Mutating an antibody Fv against a Burkholderia crAss001_48 related protein

The target is the crAss001_48 related protein from Burkholderia.

Target sequence: MTVANRPDYQQRVIDEREQLAERLVSLERFVASQKFMELHRCDRFLLSAQLGAMKQYEQLLQERIWRFE

Starting Fv, numbered sequentially along each chain: VH: QVQLVQSGAEVKKPGASVKVSCKASGYTFTRYFMQWVRQAPGQGLEWMGEIYPSVGLTEYTENFKDRVTMTRDTSTSTVYMELSSLRSEDTAVYYCARHALYKGISLGFDVWGQGTLVTVSS VL: DIQMTQSPSSLSASVGDRVTITCGASENLNDYVNWYQQKPGKAPKLLIYGASSLADGVPSRFSGSGSGTDFTLTISSLQPEDFATYYCQNDHDSPVTFGQGTKVEIK

Computed backbone of the complex, before any changes:
Amino acid sequence: MTVANRPDYQQRVIDEREQLAERLVSLERFVASQKFMELHRCDRFLLSAQLGAMKQYEQLLQERIWRFE
Amino acid sequence: QVQLVQSGAEVKKPGASVKVSCKASGYTFTRYFMQWVRQAPGQGLEWMGEIYPSVGLTEYTENFKDRVTMTRDTSTSTVYMELSSLRSEDTAVYYCARHALYKGISLGFDVWGQGTLVTVSS
Amino acid sequence: DIQMTQSPSSLSASVGDRVTITCGASENLNDYVNWYQQKPGKAPKLLIYGASSLADGVPSRFSGSGSGTDFTLTISSLQPEDFATYYCQNDHDSPVTFGQGTKVEIK
Repeated sequence: MTVANRPDYQQRVIDEREQLAERLVSLERFVASQKFMELHRCDRFLLSAQLGAMKQYEQLLQERIWRFE
Repeated sequence: QVQLVQSGAEVKKPGASVKVSCKASGYTFTRYFMQWVRQAPGQGLEWMGEIYPSVGLTEYTENFKDRVTMTRDTSTSTVYMELSSLRSEDTAVYYCARHALYKGISLGFDVWGQGTLVTVSS
Repeated sequence: DIQMTQSPSSLSASVGDRVTITCGASENLNDYVNWYQQKPGKAPKLLIYGASSLADGVPSRFSGSGSGTDFTLTISSLQPEDFATYYCQNDHDSPVTFGQGTKVEIK
């Protein structure tokens, strides 16, 4: 098996995880910022829940990628 | 007309559970947080927690997190609050309230249910 | 948890008087403070949201001011129907907390 023969869906999963990881860093930075604290508590609650969901999704994509090896 | 209608008064023994319903009408139920606040006789207001009906996400205070469960049924626009392991100090009027929010501006709890008296006695 | 300290705990005043109730917060709440009126046997009623905005249907004699940690509810000319208990509320941080209440009695 060579790198040139990787199925397209596997490469899409790898790319998706990388893009998600970049968005996670950005959201984590925002949640730690002063601008985040200026939002209403309900919006802060939903954004924190979104961050949690994105972390779980990223971890699952990483577990799938490990299984490609 | 925006309205919250709660289930009727309940009398319970210590150790039992109670499930209070709060039926919403007159607005888009899934787009507003629903709050639960209780008031013991002669006492002030105590926030218990909230639910976001669209996705069912909940938040509870530390005092209640081990005994309270909030759920919703979007087909009937109804929120439920269940409190277990009841004690005499849980005797209170329990209110549901809609939390209004417009573009990041807090509008407070603008619509309240009529309240549900729960009495816990031996 | 954010403590909301109301003052006074009770007061008596005459019809027509100017009444001022204060609420001090243990932390900065920006302007996410609401005020409620509650009459015996009834659910609370929203009076003021966002520290200073008057809720729909609330008489203009009610006003709110303040930001940060110090907030005030004012009734410019007390009416007999204003006999009630008033609560301030922290809506900035979870858990949501209320002041202990101020009971207003008409002489």

All structures and binding effects here are computed, and none of these antibodies has been made or assayed.

Design 1 carries VH F33->V in CDR-H1, where the phenylalanine rests against target C42, F45 and L46. The mutation is predicted to boost binding, and this design becomes the template, the sequence that new mutations are made on. Valine has no stable contact with the target, but VH Y52 now reaches target C42 and F45, and VH L101 reaches C42. Removing the ring probably lets these neighbours settle onto the hydrophobic patch.

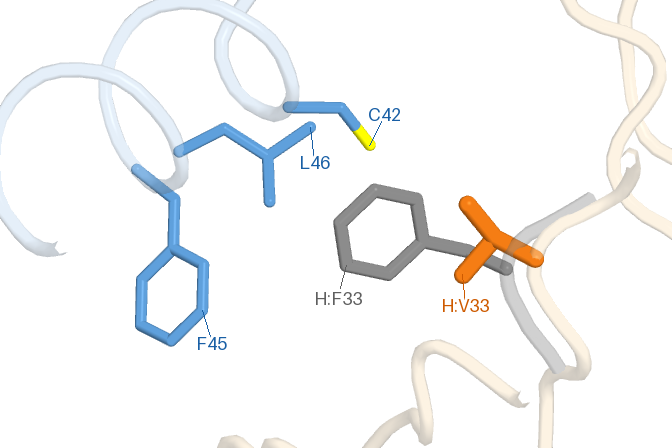
VH F33->V beside target C42, F45 and L46, with the old side chain in gray, the new one in orange and target residues in blue. These views use one predicted model apiece and draw its polar contacts as dashes; the text counts only contacts that most of the models share.

Design 2 combines VL Y32->F and H92->Y. VL Y32 lies against target L39 and H40 and hydrogen-bonds to the backbone of E38 and H40, while the backbone of VL H92 bonds to target R44. Computed binding goes up, and both mutations join the template. VL F32 keeps the packing without the hydrogen bonds. VL Y92 keeps the backbone bond, packs against target R44 and adds a hydrogen bond to the target M37 backbone. These additions may outweigh the lost bonds, though neither mutation is tested alone.

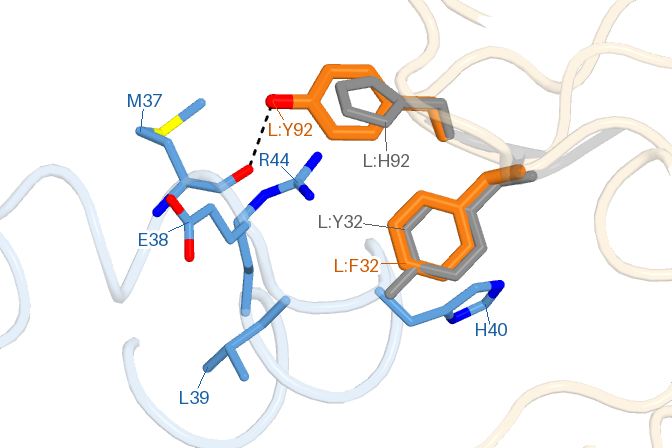
VL Y32->F and H92->Y with target M37, E38, L39, H40 and R44.

Design 3 pairs VH L101->F with VL F32->L. The VH leucine touches target H40 and C42, and the VL phenylalanine covers target L39 and H40. The pair is predicted to be damaging and is not kept. VH F101 reaches the same residues as before, whereas VL L32 loses target L39. Poorer coverage of that target loop is a plausible cause.

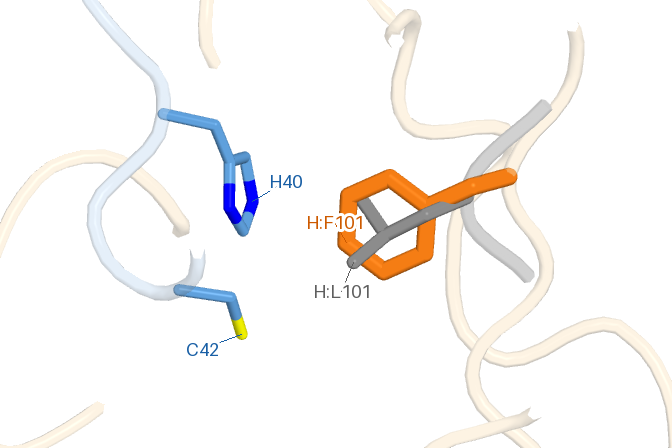
VH L101->F next to target H40 and C42.

Design 4 makes VH G104->R and S106->H with VL F32->T and Y92->W. In the template, VH G104 grazes target D43, VH S106 and VL F32 both meet target H40, and VL Y92 links target M37 and R44. Computed binding goes down sharply, so the template stays. VL T32 hardly reaches target H40, and VH L101 and VL D91 stop packing there, although VH H106 holds on. VL W92 trades the bond to target M37 for packing along M37 to L39, and VH R104 finds no lasting partner. A looser enclosure of the target histidine may explain the loss.

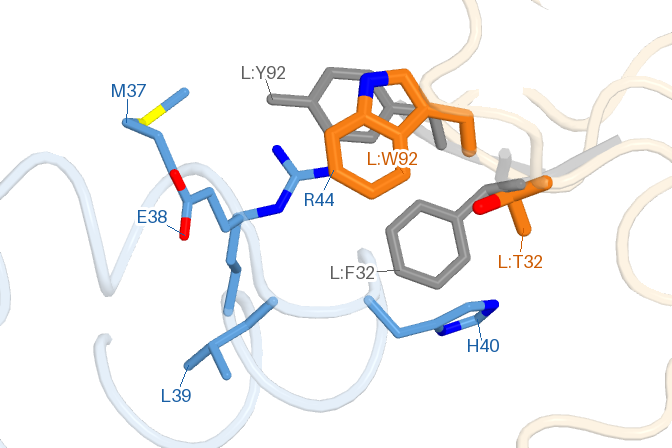
VL Y92->W and F32->T with target M37 to H40 and R44.

Design 5 changes only VH E50->Y, a CDR-H2 glutamate that forms a salt bridge with target R41. This is predicted to diminish binding, and the glutamate stays. The tyrosine lies against target C42 instead. Nearby, VH Y52 gains a bond to the target C42 backbone but leaves F45, and VH L57 picks up target A49. The new contacts apparently cannot replace a negative charge beside the arginine.

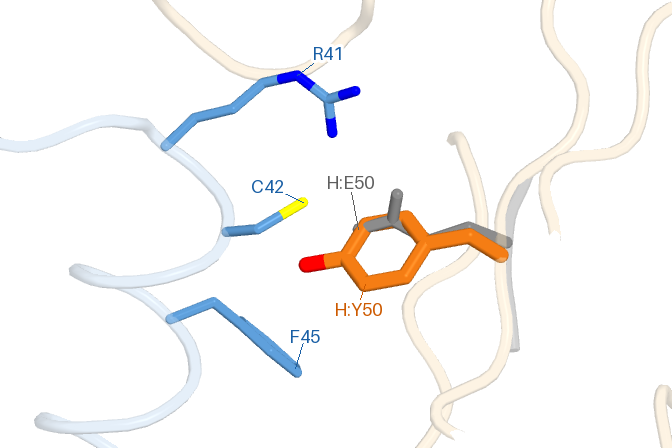
VH E50->Y near target R41, C42 and F45.

Design 6 introduces VH Y52->A and H99->L. The tyrosine spans target C42, F45 and L46, while the histidine only brushes target H40, R41 and C42. Computed binding goes down, and neither is adopted. VH L99 packs against target H40 and C42, but VH A52 makes no stable contact and VH L101 loses target C42. Uncovering the hydrophobic face of the target helix likely costs more than the leucine returns.

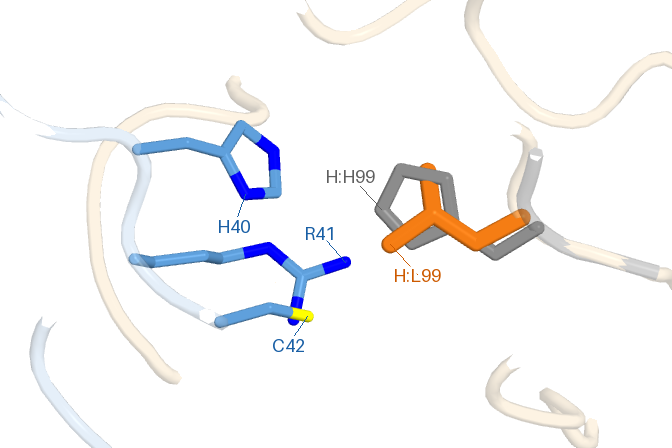
VH H99->L beside target H40, R41 and C42.

Design 7 has VH Y52->G with VL F32->M, S94->T and V96->I. The two aromatic residues cover the target helix and loop respectively, VL V96 rests on target R41, and VL S94 skims it. The set is predicted to be severely damaging and is discarded. No reliable bound arrangement emerges, so new contacts cannot be assigned. Losing both rings at once is a reasonable suspect.

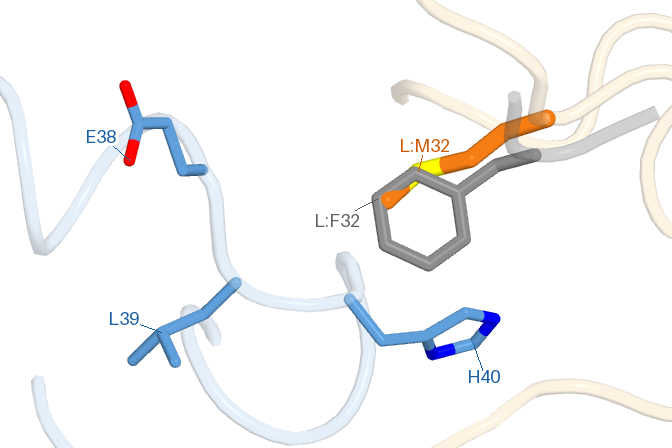
VL F32->M with target E38, L39 and H40.

Design 8 couples VH T58->S, at the edge of target F45, with VL F32->G, which removes the ring over target L39 and H40. Computed binding falls steeply, leaving the template unchanged. VH S58 stays as peripheral as the threonine. The glycine has no lasting contact, VL D91 stops packing on target H40 despite a new backbone bond to R41, and VL Y92 stops packing on target R44. This suggests that the ring also helps position its neighbours.

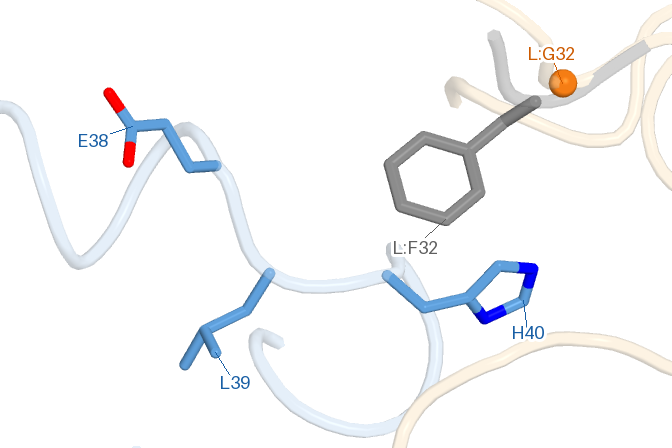
VL F32->G opposite target E38, L39 and H40.

Design 9 contains VH V33->M, L101->M and S106->W plus VL F32->D. VH V33 lies just within reach of target C42, and the other three all contact target H40. The combination is predicted to diminish binding and is set aside. VH M33 meets target C42, and VH W106 spreads over target H40, C42 and D43, hydrogen-bonding to D43. However, VH M101 disengages, VL D32 loses target L39, VH Y52 leaves target C42 and VL D91 no longer packs on target H40. Aspartate is probably a poor neighbour for the target leucine, though the losses are widespread.

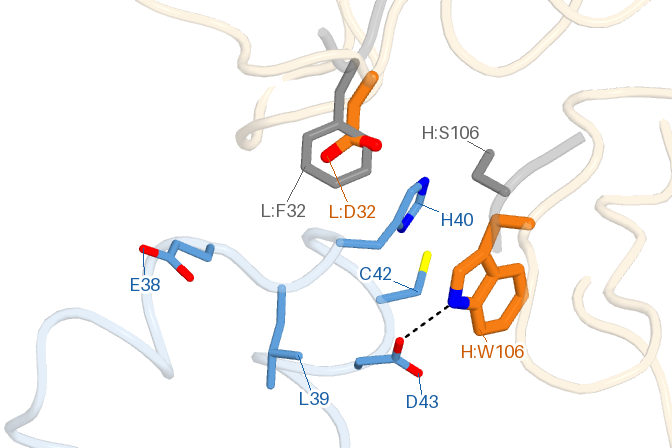
VH S106->W and VL F32->D with target E38, L39, H40, C42 and D43.

Design 10 brings together VH L57->W and F109->Y with VL F32->Y and D93->F. VH L57 sits on target F45, VH F109 grazes target R41, VL F32 covers target L39 and H40, and VL D93 forms a salt bridge with target R44. The predicted effect is strongly damaging, and the template holds. VH W57 extends to target L46 and A49, and VL Y32 recovers its hydrogen bonds, but the salt bridge is gone. VH Y52, E59 and L101 lose target C42, F45 and H40 respectively, perhaps because the bulky tryptophan shifts the fit.

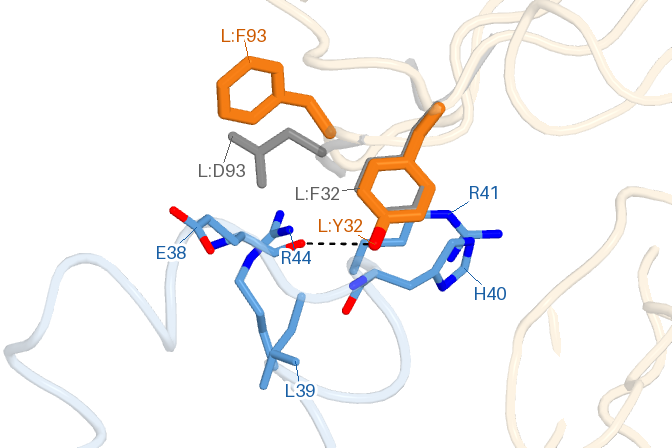
VL F32->Y and D93->F with target E38 to R41 and R44.

Design 11 applies VH Y52->L, L57->D and E59->W along with VL F32->L. All three original VH residues contact target F45, and the VL ring contacts target L39 and H40. Computed binding goes far down, and nothing is carried forward. The complex is too uncertain to read contacts from. Rebuilding the surroundings of target F45, including a charge in place of leucine, may spoil the hydrophobic fit.

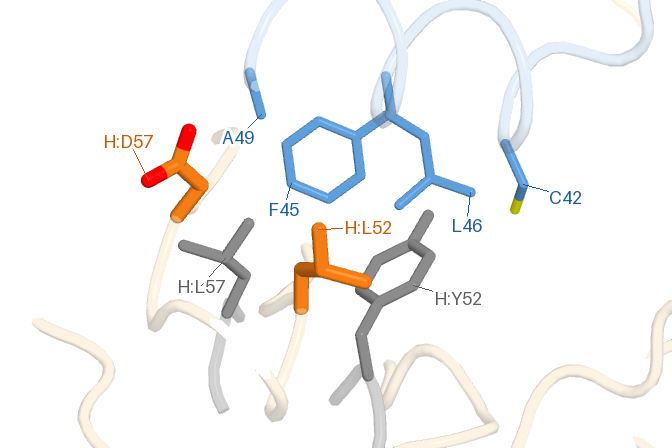
VH Y52->L and L57->D with target C42, F45, L46 and A49.

Design 12 makes VH Y52->I, T58->I and G104->R with VL Y92->V. VH Y52 covers the target helix and VL Y92 bonds to target M37 and R44, while VH T58 and G104 only skim target F45 and D43. These mutations are predicted to diminish binding greatly and are dropped. The antibody cannot be placed with confidence. Short branched side chains presumably lack the reach of the two tyrosines.

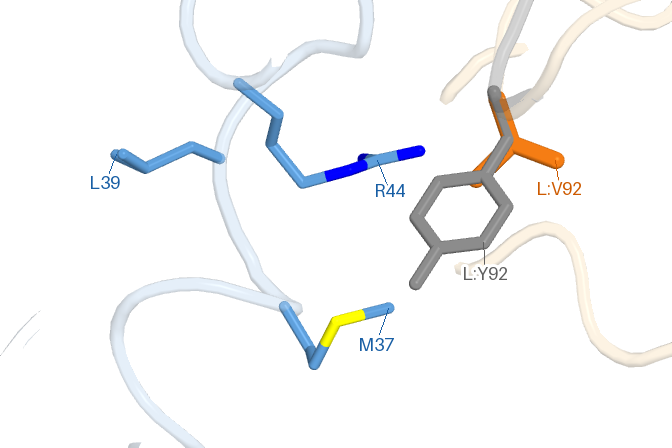
VL Y92->V with target M37, L39 and R44.

Design 13 tests VH L57->Y and L101->F with VL F32->S and D91->Y. VL D91 hydrogen-bonds to target H40 and forms a salt bridge with R41. VH L101 and VL F32 also touch target H40, and VH L57 touches target F45. A large drop in computed binding leaves the template as it is. No dependable model of the complex results, but tyrosine cannot supply the aspartate's charge, and serine is unlikely to cover the target loop.

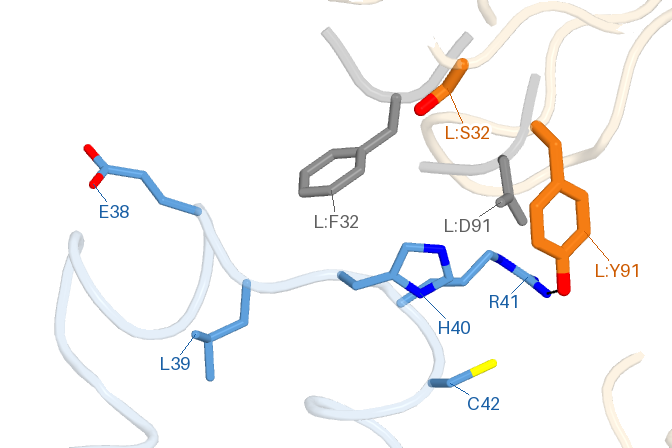
VL D91->Y and F32->S with target E38 to C42.

Design 14 carries VH Y52->F, L101->W and G104->H with VL V96->D. Beforehand, VH Y52 lies on the target helix, VH L101 on target H40 and C42, and VL V96 on target R41, with VH G104 close to target D43. The set is predicted to be damaging and is not retained. VH F52 preserves the tyrosine's packing, VH W101 moves to target L46, VH H104 hydrogen-bonds to target D43, and VL D96 adds a salt bridge to target R41. The contacts do not readily explain the result, though another acid may crowd those already around R41.

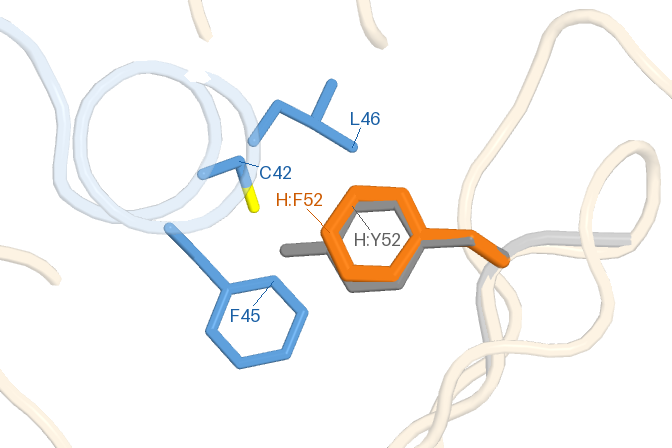
VH Y52->F against target C42, F45 and L46.

Design 15 is the single mutation VL N30->L in CDR-L1, where asparagine makes glancing contact with target M37 and E38. It is predicted to be tolerated, with binding about level, and the template keeps asparagine. Leucine packs against target E38, a peripheral contact that seems to be worth little alone.

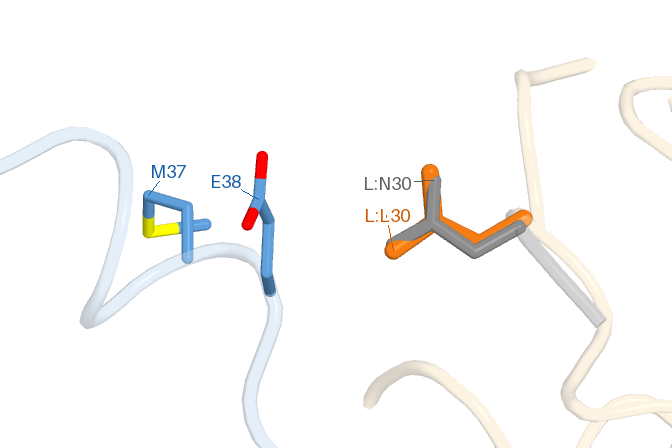
VL N30->L beside target M37 and E38.

Design 16 combines VH H99->L and L101->Y with VL N30->L and D93->F. VH H99 and VL N30 touch the target only lightly, VH L101 packs against target H40 and C42, and VL D93 pairs with target R44. Together they are predicted to be advantageous, and all four enter the template. VH L99 now packs against target C42 and VL L30 against target E38, while VH Y101 has no stable contact and VL F93 only brushes target R41 and R44. A nonpolar leucine may suit C42, but the contacts leave the gain largely unexplained, and no one mutation can take the credit.

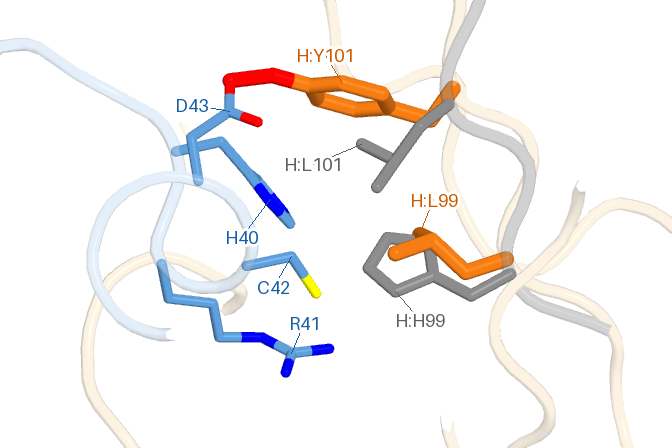
VH H99->L and L101->Y with target H40 to D43.

Design 17 introduces VH E59->I and F109->L with VL Y92->K and F93->W. VH E59 rests on target F45, VL Y92 engages target M37 and R44, and both phenylalanines graze target R41. Computed binding goes down, so the template is unchanged. VH I59 keeps its contact, VH L109 has none that lasts, and VL W93 packs against target M37 and R44. VL K92 bonds to the target backbone at M37 and L39 but puts a positive charge near R44, where repulsion probably contributes to the loss.

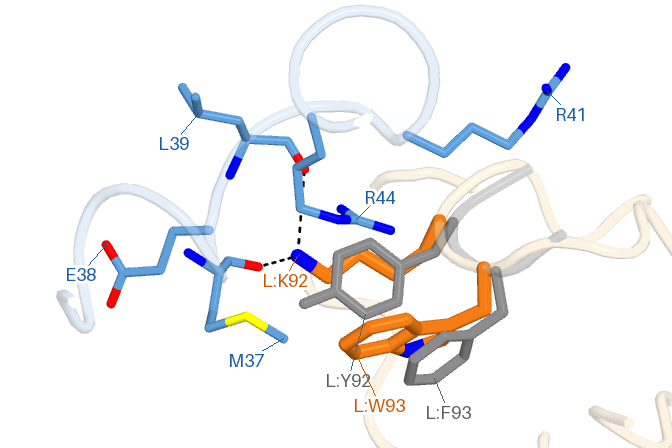
VL Y92->K and F93->W with target M37, E38, L39, R41 and R44.

Design 18 has VH G104->M with VL L30->F, F32->V and V96->P. The glycine skims target D43, the leucine meets target E38, the phenylalanine covers target L39 and H40, and the valine rests on target R41. The design is predicted to diminish binding and is not adopted. VH M104 packs against target D43 and VL P96 retains target R41, to which VL D91 adds a backbone bond. However, VL F30 disengages and VL V32 scarcely reaches target H40, so lost CDR-L1 packing is the likely cost.

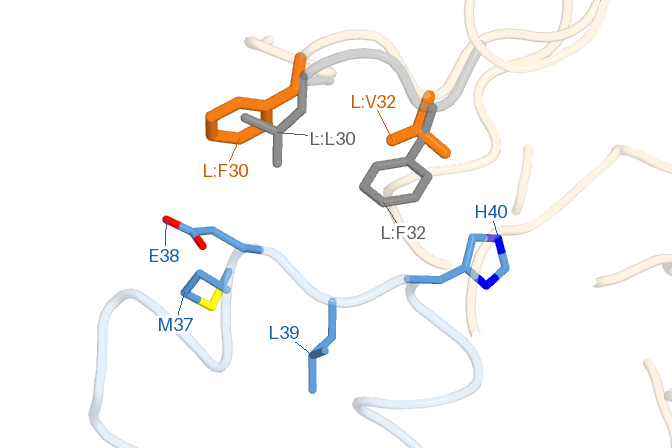
VL F32->V and L30->F with target M37 to H40.

The best overall is design 16, with a confidently modelled interface and predicted binding far above that of the starting Fv. It carries VH F33->V, H99->L and L101->Y, and VL N30->L, Y32->F, H92->Y and D93->F.

Its sequence: VH: QVQLVQSGAEVKKPGASVKVSCKASGYTFTRYVMQWVRQAPGQGLEWMGEIYPSVGLTEYTENFKDRVTMTRDTSTSTVYMELSSLRSEDTAVYYCARLAYYKGISLGFDVWGQGTLVTVSS VL: DIQMTQSPSSLSASVGDRVTITCGASENLLDFVNWYQQKPGKAPKLLIYGASSLADGVPSRFSGSGSGTDFTLTISSLQPEDFATYYCQNDYFSPVTFGQGTKVEIK

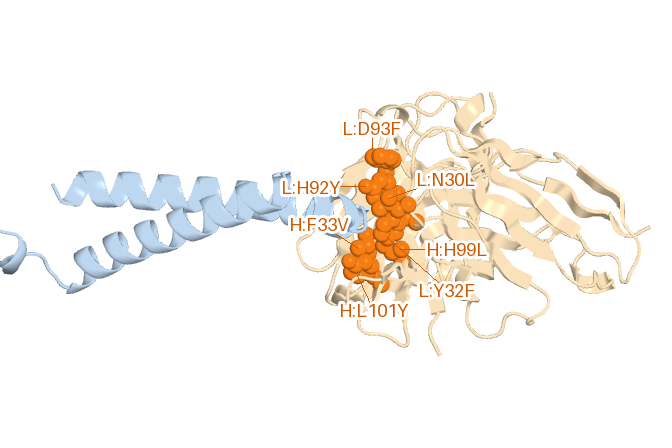
The whole final complex, with the target in pale blue, the antibody in pale orange and side chains that differ from the start as orange spheres.

The predictions favor a binder that covers the target's L39 and H40 loop, balances the charge of R41 and lays nonpolar surface on C42, F45 and L46. At the loop, this means phenylalanine at VL 32, supported by VH S106 and hydrogen bonds from VL D91. Target R41 takes the acids VH E50 and VL D91, with VL V96 alongside. The helix takes an aromatic ring at VH 52, flanked by VH L57, E59 and L99, with valine preferred to phenylalanine at VH 33. Tyrosine at VL 92 joins target M37 to R44, whereas the salt bridge from VL 93 appears dispensable.

The predictions disfavor removing the acids around target R41, shrinking VL F32 or VH Y52, and placing a positive charge beside target R44. Larger residues at VH 57, 104 and 106 appear only in designs with lower computed binding, even when they add contacts. Apart from VH 33 and VH 50, these preferences rest on combined mutations and are correspondingly less certain.